# A minibinder for a TetR family transcriptional regulator from Micrococcaceae

Target sequence: MTARTAKSAATRQRIVDEALRLFREQGYEQTSMAQIASVAGGSRANLYLYFNGKPQIIMARMREIETEVAQLYAVLDRLADHTPGTLRPWLETARSMWLRYATEFEAINQAMATDPAVLDEWLGLVARICADQTSLYRDCRTDDERQDREAHMATLMSSLERNFYFLYIRGHKEREDRVLAALARQWAQLYSG

Starting binder: VNLLERIRRFAARYIDQAERALRRSARDGDDDDDGRGDDEYFLLYMARAFLDDLLYRARRAEA

Modelled complex:
């Protein structure tokens, strides 16, 4: 790696880090490219050498967090059973990951609403995670059954993310035990065939 | 059929099934309904509403 390539990679990463800090402080929609350039220590023109807009910044961040998201679902795949009782500790781990990346998840949701490339990136992430599952497909006999199981899991991934948003961003933490119990029942149904 | 469309169609069926099961329980006079069906229905409704809104907004952005 040349000195220019290392400096360029460091600059790119600083832009992503500062953008996410602004997204956390003031929200994705309320953050401008001009503000990102200012806090990253460069001109707007220099920022555009690295990213065409906020959607491209959040897509870069999506790729960074994908490994941890995939590891959460790899744990799910390897649970000894998929009863609500066994799923409850896994859901608490999912909660911890969601809280760590709440800014990212909200920014992704806002960006997907207006940019097909971000939607495609999210769908790719979902598809890769579902494709890595083994226990999920164990009793599937046809391609239609596998596709239906994939769609079922993807639906529950969306349910999980939106209900954590409900609990912790929309301020309904008093419902936490009830919501986690209901989620555990939903996820158990995924494996009950 | 692309992945998003498959997810949306599954979510719609799943929510419809949960809603029908909830309505049958109420109609059959099962007064010991512990609210589990209501909770699961509302959680699925959130997922479906999100997916429908996402698809709608993505189409508007392309136009």
């Amino acid at each position: 790696m040349t000195a220019r390539t290392a400096k360029s990679a460091a600059t790119r990463q600083r832009i992503v880090d500062e953008a996410l800090r602004l997204f956390r402080e003031q929200g994705y929609e309320q953050t401008s490219m001009a503000q990102i350039a200012s806090v990253a220590g460069g001109s707007r023109a220099n920022l555009y050498l690295y990213f065409n807009g906020k959607p491209q910044i959040i897509m870069a961040r999506m790729r960074e967090i994908e490994t941890e998201v995939a590891q959460l679902y790899a744990v799910l795949d390897r649970l000894a059973d998929h009863t609500p009782g066994t799923l409850r500790p896994w859901l608490e781990t999912a909660r911890s990951m969601w809280l760590r990346y709440a800014t990212e998840f909200e920014a992704i949701n806002q960006a997907m609403a207006t940019d097909p490339a971000v939607l495609d990136e999210w769908l790719g992430l979902v598809a890769r995670i579902c494709a890595d599952q083994t226990s999920l497909y164990r009793d599937c006999r046809t391609d239609d059954e596998r596709q239906d199981r994939e769609a079922h899991m993807a639906t529950l991934m969306s349910s999980l993310e939106r209900n954590f948003y409900f609990l912790y961003i929309r301020g309904h933490k008093e419902r936490e035990d009830r919501v986690l119990a209901a989620l555990a029942r939903q996820w158990a149904q995924l494996y009950s065939g | 059929v692309n992945l998003l469309e498959r997810i949306r169609r599954f979510a719609a069926r799943y929510i419809d099934q949960a809603e029908r099961a909830l309505r049958r329980s109420a109609r059959d006079g099962d007064d010991d309904d512990d609210g589990r069906g209501d909770d699961e229905y509302f959680l699925l409704y959130m997922a479906r509403a999100f997916l429908d809104d996402l698809l709608y907004r993505a189409r508007r952005a392309e136009a």

All structures and effects described here are computational predictions for the binding interface, not measurements.

## The two ends of the binder

Arg6Ser + Ala61Asn ranks lower than the starting design. Binder Arg6, in helix 1, lies against target Gln147 and forms a salt bridge with Glu150, while binder Ala61, in helix 2, touches target Thr114. Serine lacks arginine's reach and charge, which may explain the drop, but the variant cannot be placed reliably and the edits are not separated.

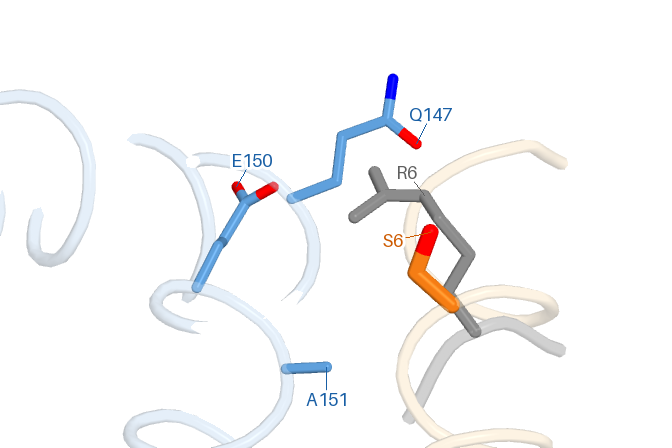
Arg6Ser beside target Gln147, Glu150 and Ala151, with the old side chain gray, the new one orange and target residues blue. Each close-up shows one of several predicted models, with close polar atoms joined by dashes; the text goes by what most predictions agree on, which may be fewer bonds.

## The middle of the helices

Ala11Asn + Phe50Tyr is predicted to bind more weakly. In the starting design, still the incumbent, binder Ala11 grazes target Thr155, and binder Phe50 rests against target Asn109 and Arg162. Both edits add polar groups, but the modelled complex is too uncertain to show which matters.

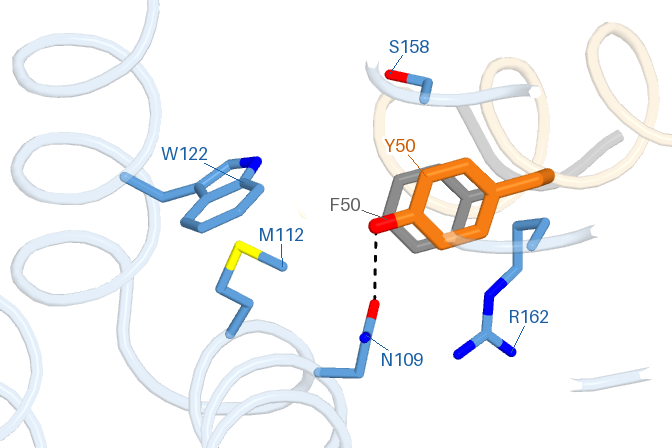
Phe50Tyr among target Asn109, Met112, Trp122, Ser158 and Arg162.

Phe42Thr + Leu43Val ranks higher and becomes the incumbent. Binder position 42 has no stable target contact with either side chain. Binder Val43 keeps leucine's contacts with target Asn163, Ala182 and Leu183, gives up Gln186, and adds backbone hydrogen bonds with Ser159 and Asn163. Binder Phe50 also reaches target Trp122. The shorter valine may let helix 2 sit closer, although the gain belongs to the pair of edits.

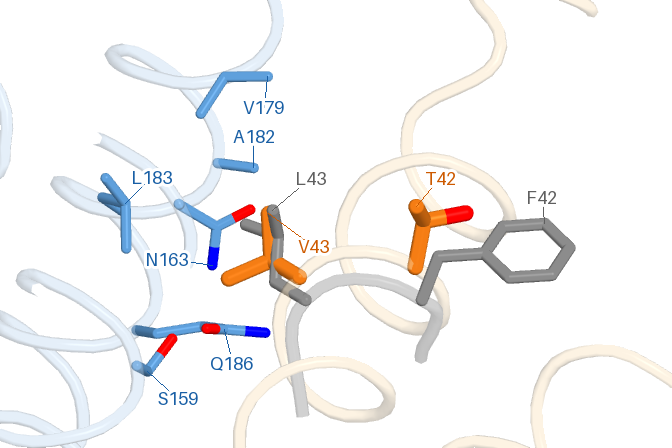
Leu43Val and Phe42Thr, with target Ser159, Asn163, Val179, Ala182, Leu183 and Gln186.

## The start of helix 1 and the charged contacts

The predicted effect of Leu3Phe + Glu40Asp is positive, and both edits are carried forward. Binder Leu3 touches target Leu123, Ala127 and Glu150; the larger phenylalanine also reaches Val126, covering more of this mostly nonpolar patch. Binder Asp40 keeps glutamate's salt bridge with target Arg185, though a backbone hydrogen bond with Gln186 drops out in this model. Binder Ala11 and Tyr14 gain contact with target Thr155 and His152, respectively. Neither edit can be credited alone.

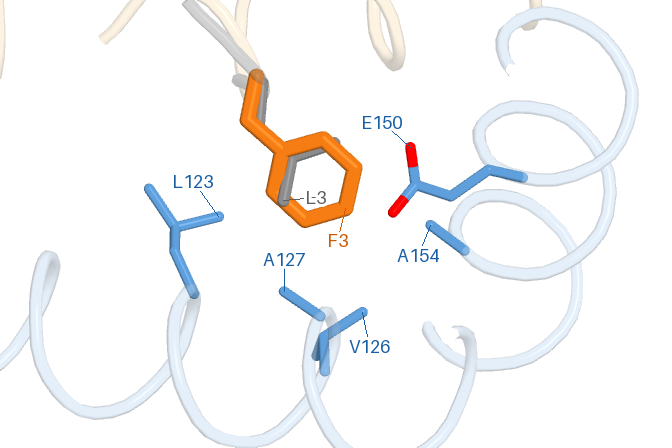
Leu3Phe beside target Leu123, Val126, Ala127, Glu150 and Ala154.

Arg6Glu + Ala61Glu ranks far lower than the new incumbent. Binder Ala61 lies against target Pro116 in the incumbent, and Arg6 still pairs with target Glu150. Reversing the charge at position 6 would plausibly turn attraction into repulsion. This remains an inference, since position 61 changes too and no dependable arrangement emerges.

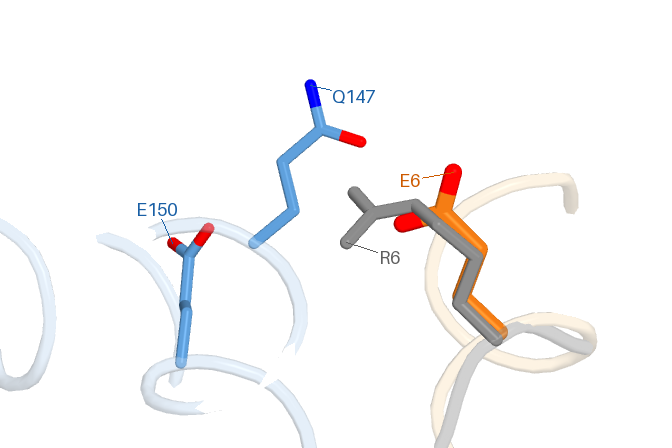
Arg6Glu near target Gln147 and Glu150.

Phe10Glu + Asp40Gly is predicted to bind much more weakly. Binder Phe10 covers target Asp148, Ala151 and His152, so glutamate would bring an acid close to another acid. Glycine at binder position 40 cannot form the salt bridge with target Arg185 and generally makes helices less stable. Both changes could contribute, but the new contacts are unresolved.

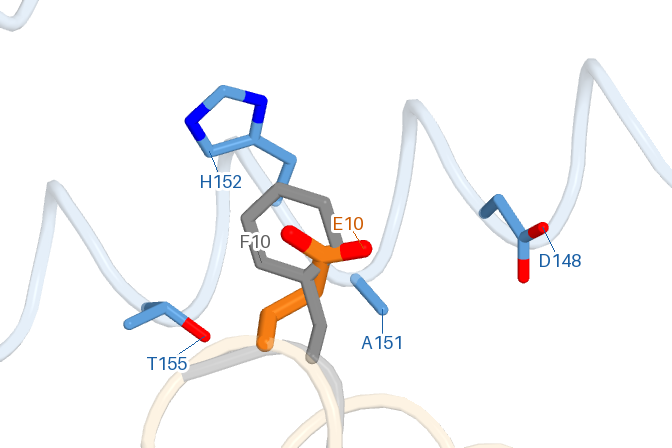
Phe10Glu with target Asp148, Ala151, His152 and Thr155.

## The target-facing side of helix 2

Asp39Gly + Met46Glu ranks lower. Binder Asp39 forms salt bridges with target Arg175 and Arg178, whereas glycine only brushes Arg175. Binder Met46 lies across target Arg162, Asn163 and Phe166, while glutamate leaves that surface and just reaches Arg170. In helix 1, Arg6 switches from target Glu150 to Asp144, and Phe3 exchanges target Val126 and Ala127 for Ala151 and Ala154. Lost charge pairing and lost nonpolar cover are both plausible causes.

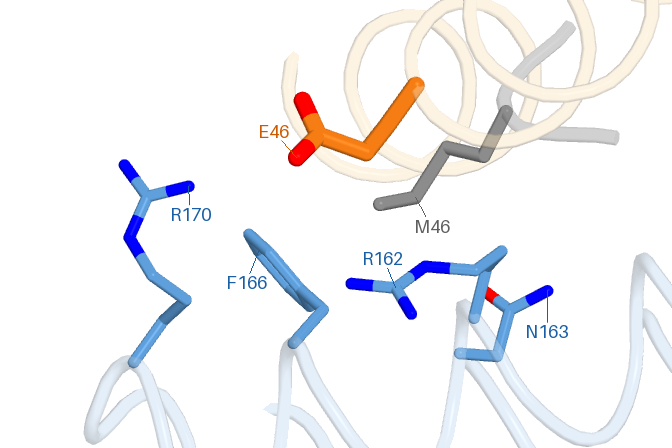
Met46Glu with target Arg162, Asn163, Phe166 and Arg170.

For Asp40His + Met46Asp, the predicted effect is strongly negative. Binder His40 loses the Arg185 salt bridge and finds no lasting target partner. Binder Asp46 hydrogen-bonds to target Ser159 and Asn163 but abandons Arg162 and Phe166. The binder shifts on the target, again drawing its Phe3 away from Val126 and Ala127 and its Arg6 away from Glu150. The new polar contacts apparently do not make up for these losses.

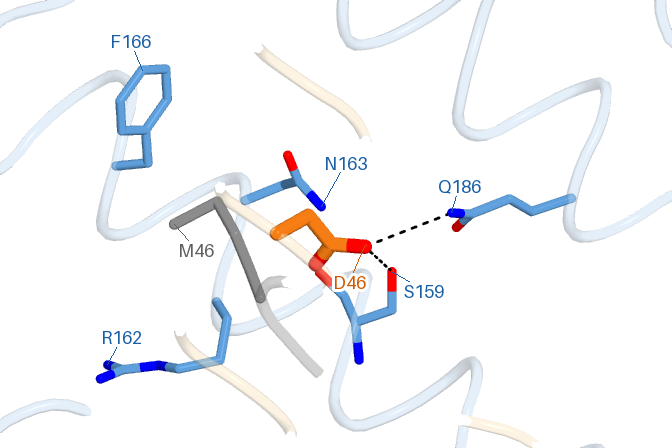
Met46Asp among target Ser159, Arg162, Asn163, Phe166 and Gln186.

Leu51Glu on its own ranks far lower. Binder Leu51 makes only glancing contact with target Thr155 and Ser158, which hardly accounts for so large an effect, and the variant's placement is uncertain. One possibility is that a charge here becomes buried without a partner, either against the target or between the binder's helices.

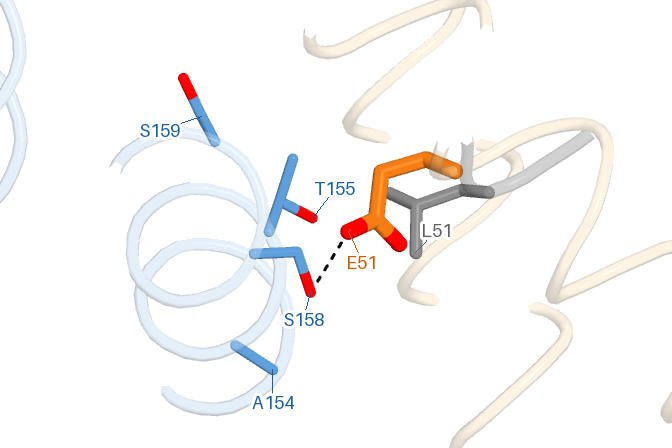
Leu51Glu near target Ala154, Thr155, Ser158 and Ser159.

## Along helix 1

Phe10Glu, this time alone, is predicted to bind more weakly. Binder Glu10 keeps the ring's contacts with target Ala151 and His152 but puts its negative charge near Asp148. Binder Arg13 loses its salt bridge with that aspartate, and binder Tyr14 loses its hydrogen bond to target Gln189. Phe3 and Ile7 gain some target contacts, yet repulsion probably outweighs them. The drop is smaller than with Phe10Glu + Asp40Gly, suggesting that the glycine added to that loss.

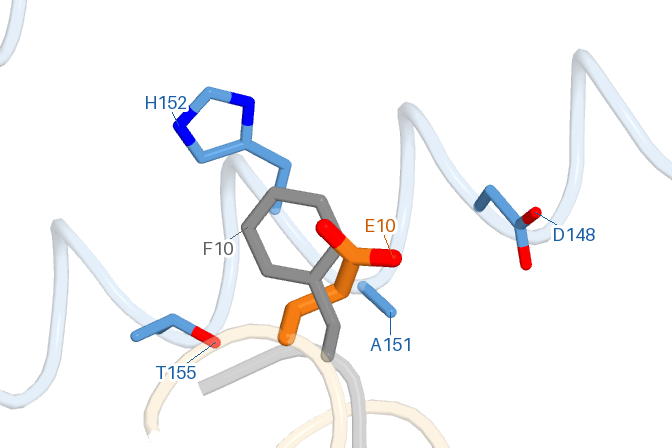
Phe10Glu beside target Asp148, Ala151, His152 and Thr155.

Tyr14Asn + Asp40Trp ranks much lower. In the incumbent, binder Tyr14 touches target His152 and hydrogen-bonds to Gln186 and Gln189, which the shorter asparagine may not reach. Tryptophan replaces the binder's acidic partner for target Arg185 with a bulky neutral ring. No trustworthy complex is obtained, so the cost cannot be divided between the edits.

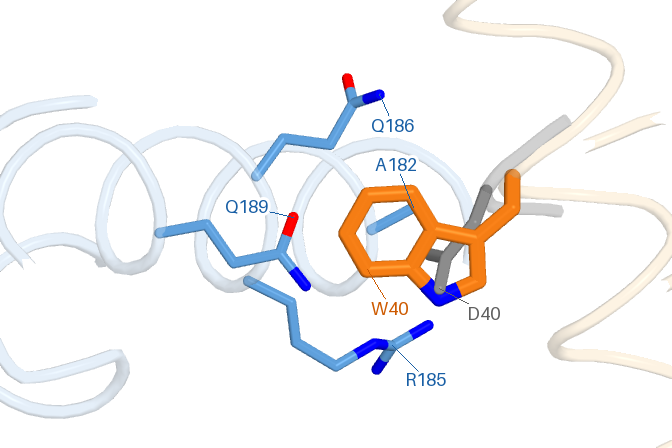
Asp40Trp with target Ala182, Arg185, Gln186 and Gln189.

Ala18Leu is predicted to bind more tightly and becomes the incumbent. Neither alanine nor leucine at this binder position has a persistent target contact. Elsewhere, binder Ile7 gains a backbone hydrogen bond with target Thr155 and binder Val43 reaches target Val179, while binder Tyr14 and Leu44 lose contact with target His152 and Gln186, respectively. The benefit seems indirect, perhaps arising from better packing within the binder.

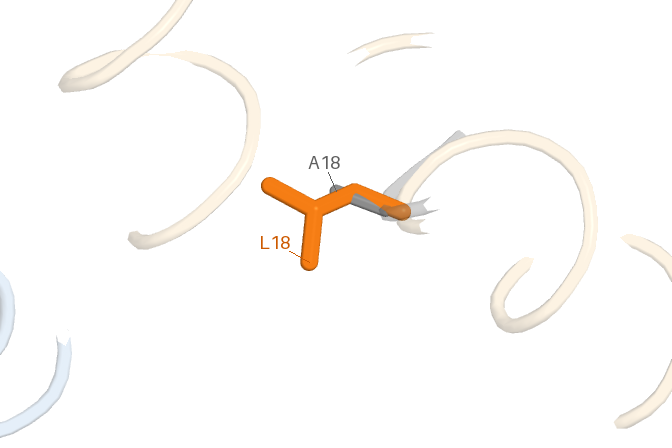
Ala18Leu, with no target residue close enough to be drawn.

## Hydrophobic contacts on both helices

Phe50Tyr alone ranks about level with the incumbent and is not kept. Binder Phe50 touches target Asn109, Met112, Trp122, Ser158 and Arg162. Tyrosine adds a hydrogen bond to Asn109 but loses Met112 and Trp122, apparently an even trade. This points to Ala11Asn as the likelier cause of the earlier drop, although that variant had a different background.

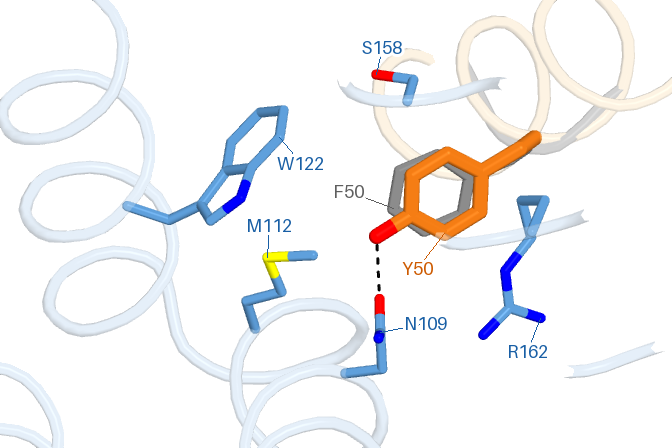
Phe50Tyr with target Asn109, Met112, Trp122, Ser158 and Arg162.

The predicted effect of Met46Ile + Ala49Glu is neutral, so the incumbent stands. Binder Ile46 holds on to target Arg162 and Phe166 but not Asn163, and binder position 49 stays clear of the target before and after. Set beside the variants carrying glutamate or aspartate at position 46, this suggests that nonpolar character matters more there than exact shape, though each had a second edit.

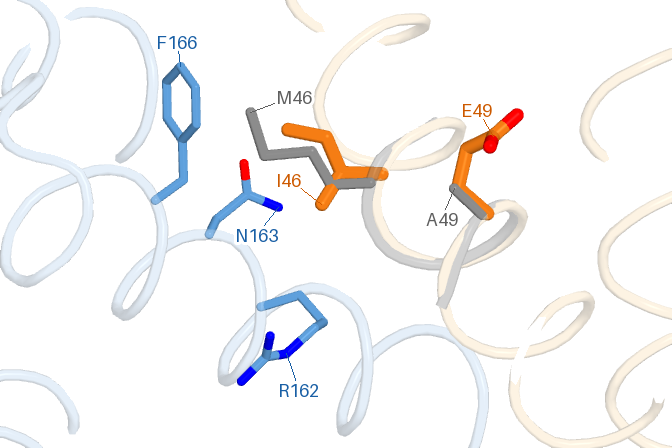
Met46Ile and Ala49Glu, with target Arg162, Asn163 and Phe166.

Phe3Met leaves predicted binding essentially unchanged and is not adopted. Binder Met3 touches the same target residues as phenylalanine: Leu123, Val126, Ala127 and Glu150. A flexible hydrophobic chain appears to cover this patch about as well as an aromatic ring.

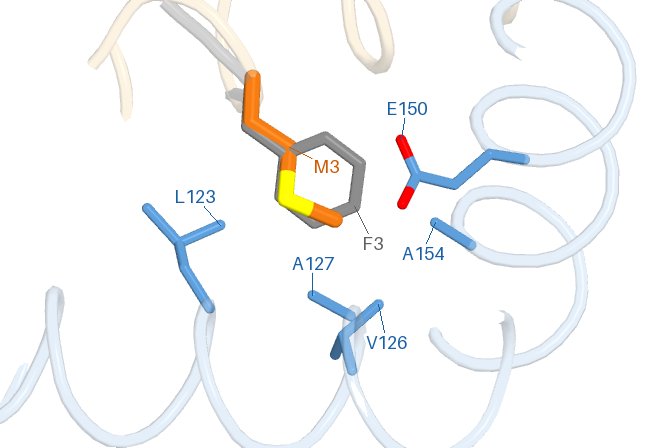
Phe3Met beside target Leu123, Val126, Ala127, Glu150 and Ala154.

## The whole interface

The best design carries Leu3Phe + Ala18Leu + Glu40Asp + Phe42Thr + Leu43Val. It ranks far higher than the starting design, and its interface is predicted with confidence.

Final binder: VNFLERIRRFAARYIDQLERALRRSARDGDDDDDGRGDDDYTVLYMARAFLDDLLYRARRAEA

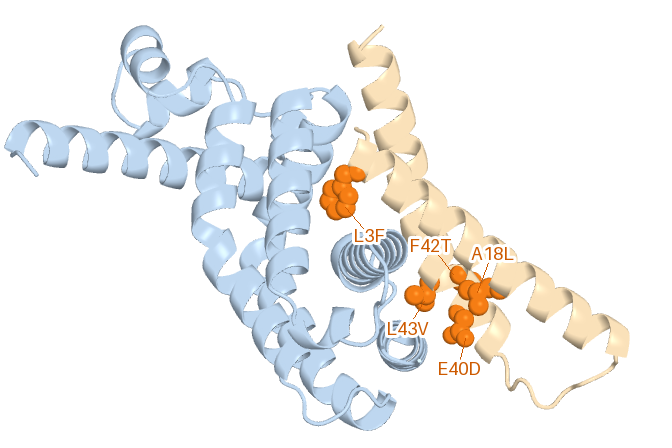
The final complex, with the target pale blue, the binder pale orange and side chains that differ from the start shown as orange spheres.

The predictions favor a binder that lays nonpolar side chains along the target's helices and flanks them with complementary charges. In helix 1, that means phenylalanine or methionine at position 3, against target Leu123, Val126 and Ala127, and phenylalanine at 10, over target Ala151 and His152. In helix 2, it means a compact valine at 43 by target Val179, Ala182 and Leu183, methionine or isoleucine at 46 against target Phe166, an aromatic ring at 50 by target Asn109 and Arg162, and leucine at 51. Binder Leu4, Ile7, Ala47 and Leu54 complete this face but were not varied. Leucine is preferred to alanine at 18, away from the target.

The favored charges are binder Arg6 and Arg13 opposite target Glu150 and Asp148, and binder Asp39 and Asp40 opposite target Arg175, Arg178 and Arg185. Every variant that removes the native charge at 6, 39 or 40 ranks lower, though always alongside another edit. The clearest thing to avoid is glutamate at binder position 10 or 51, each predicted to weaken binding on its own. Acids at 46, and asparagine at 11 or 14, also appear unfavorable, on the weaker evidence of paired edits.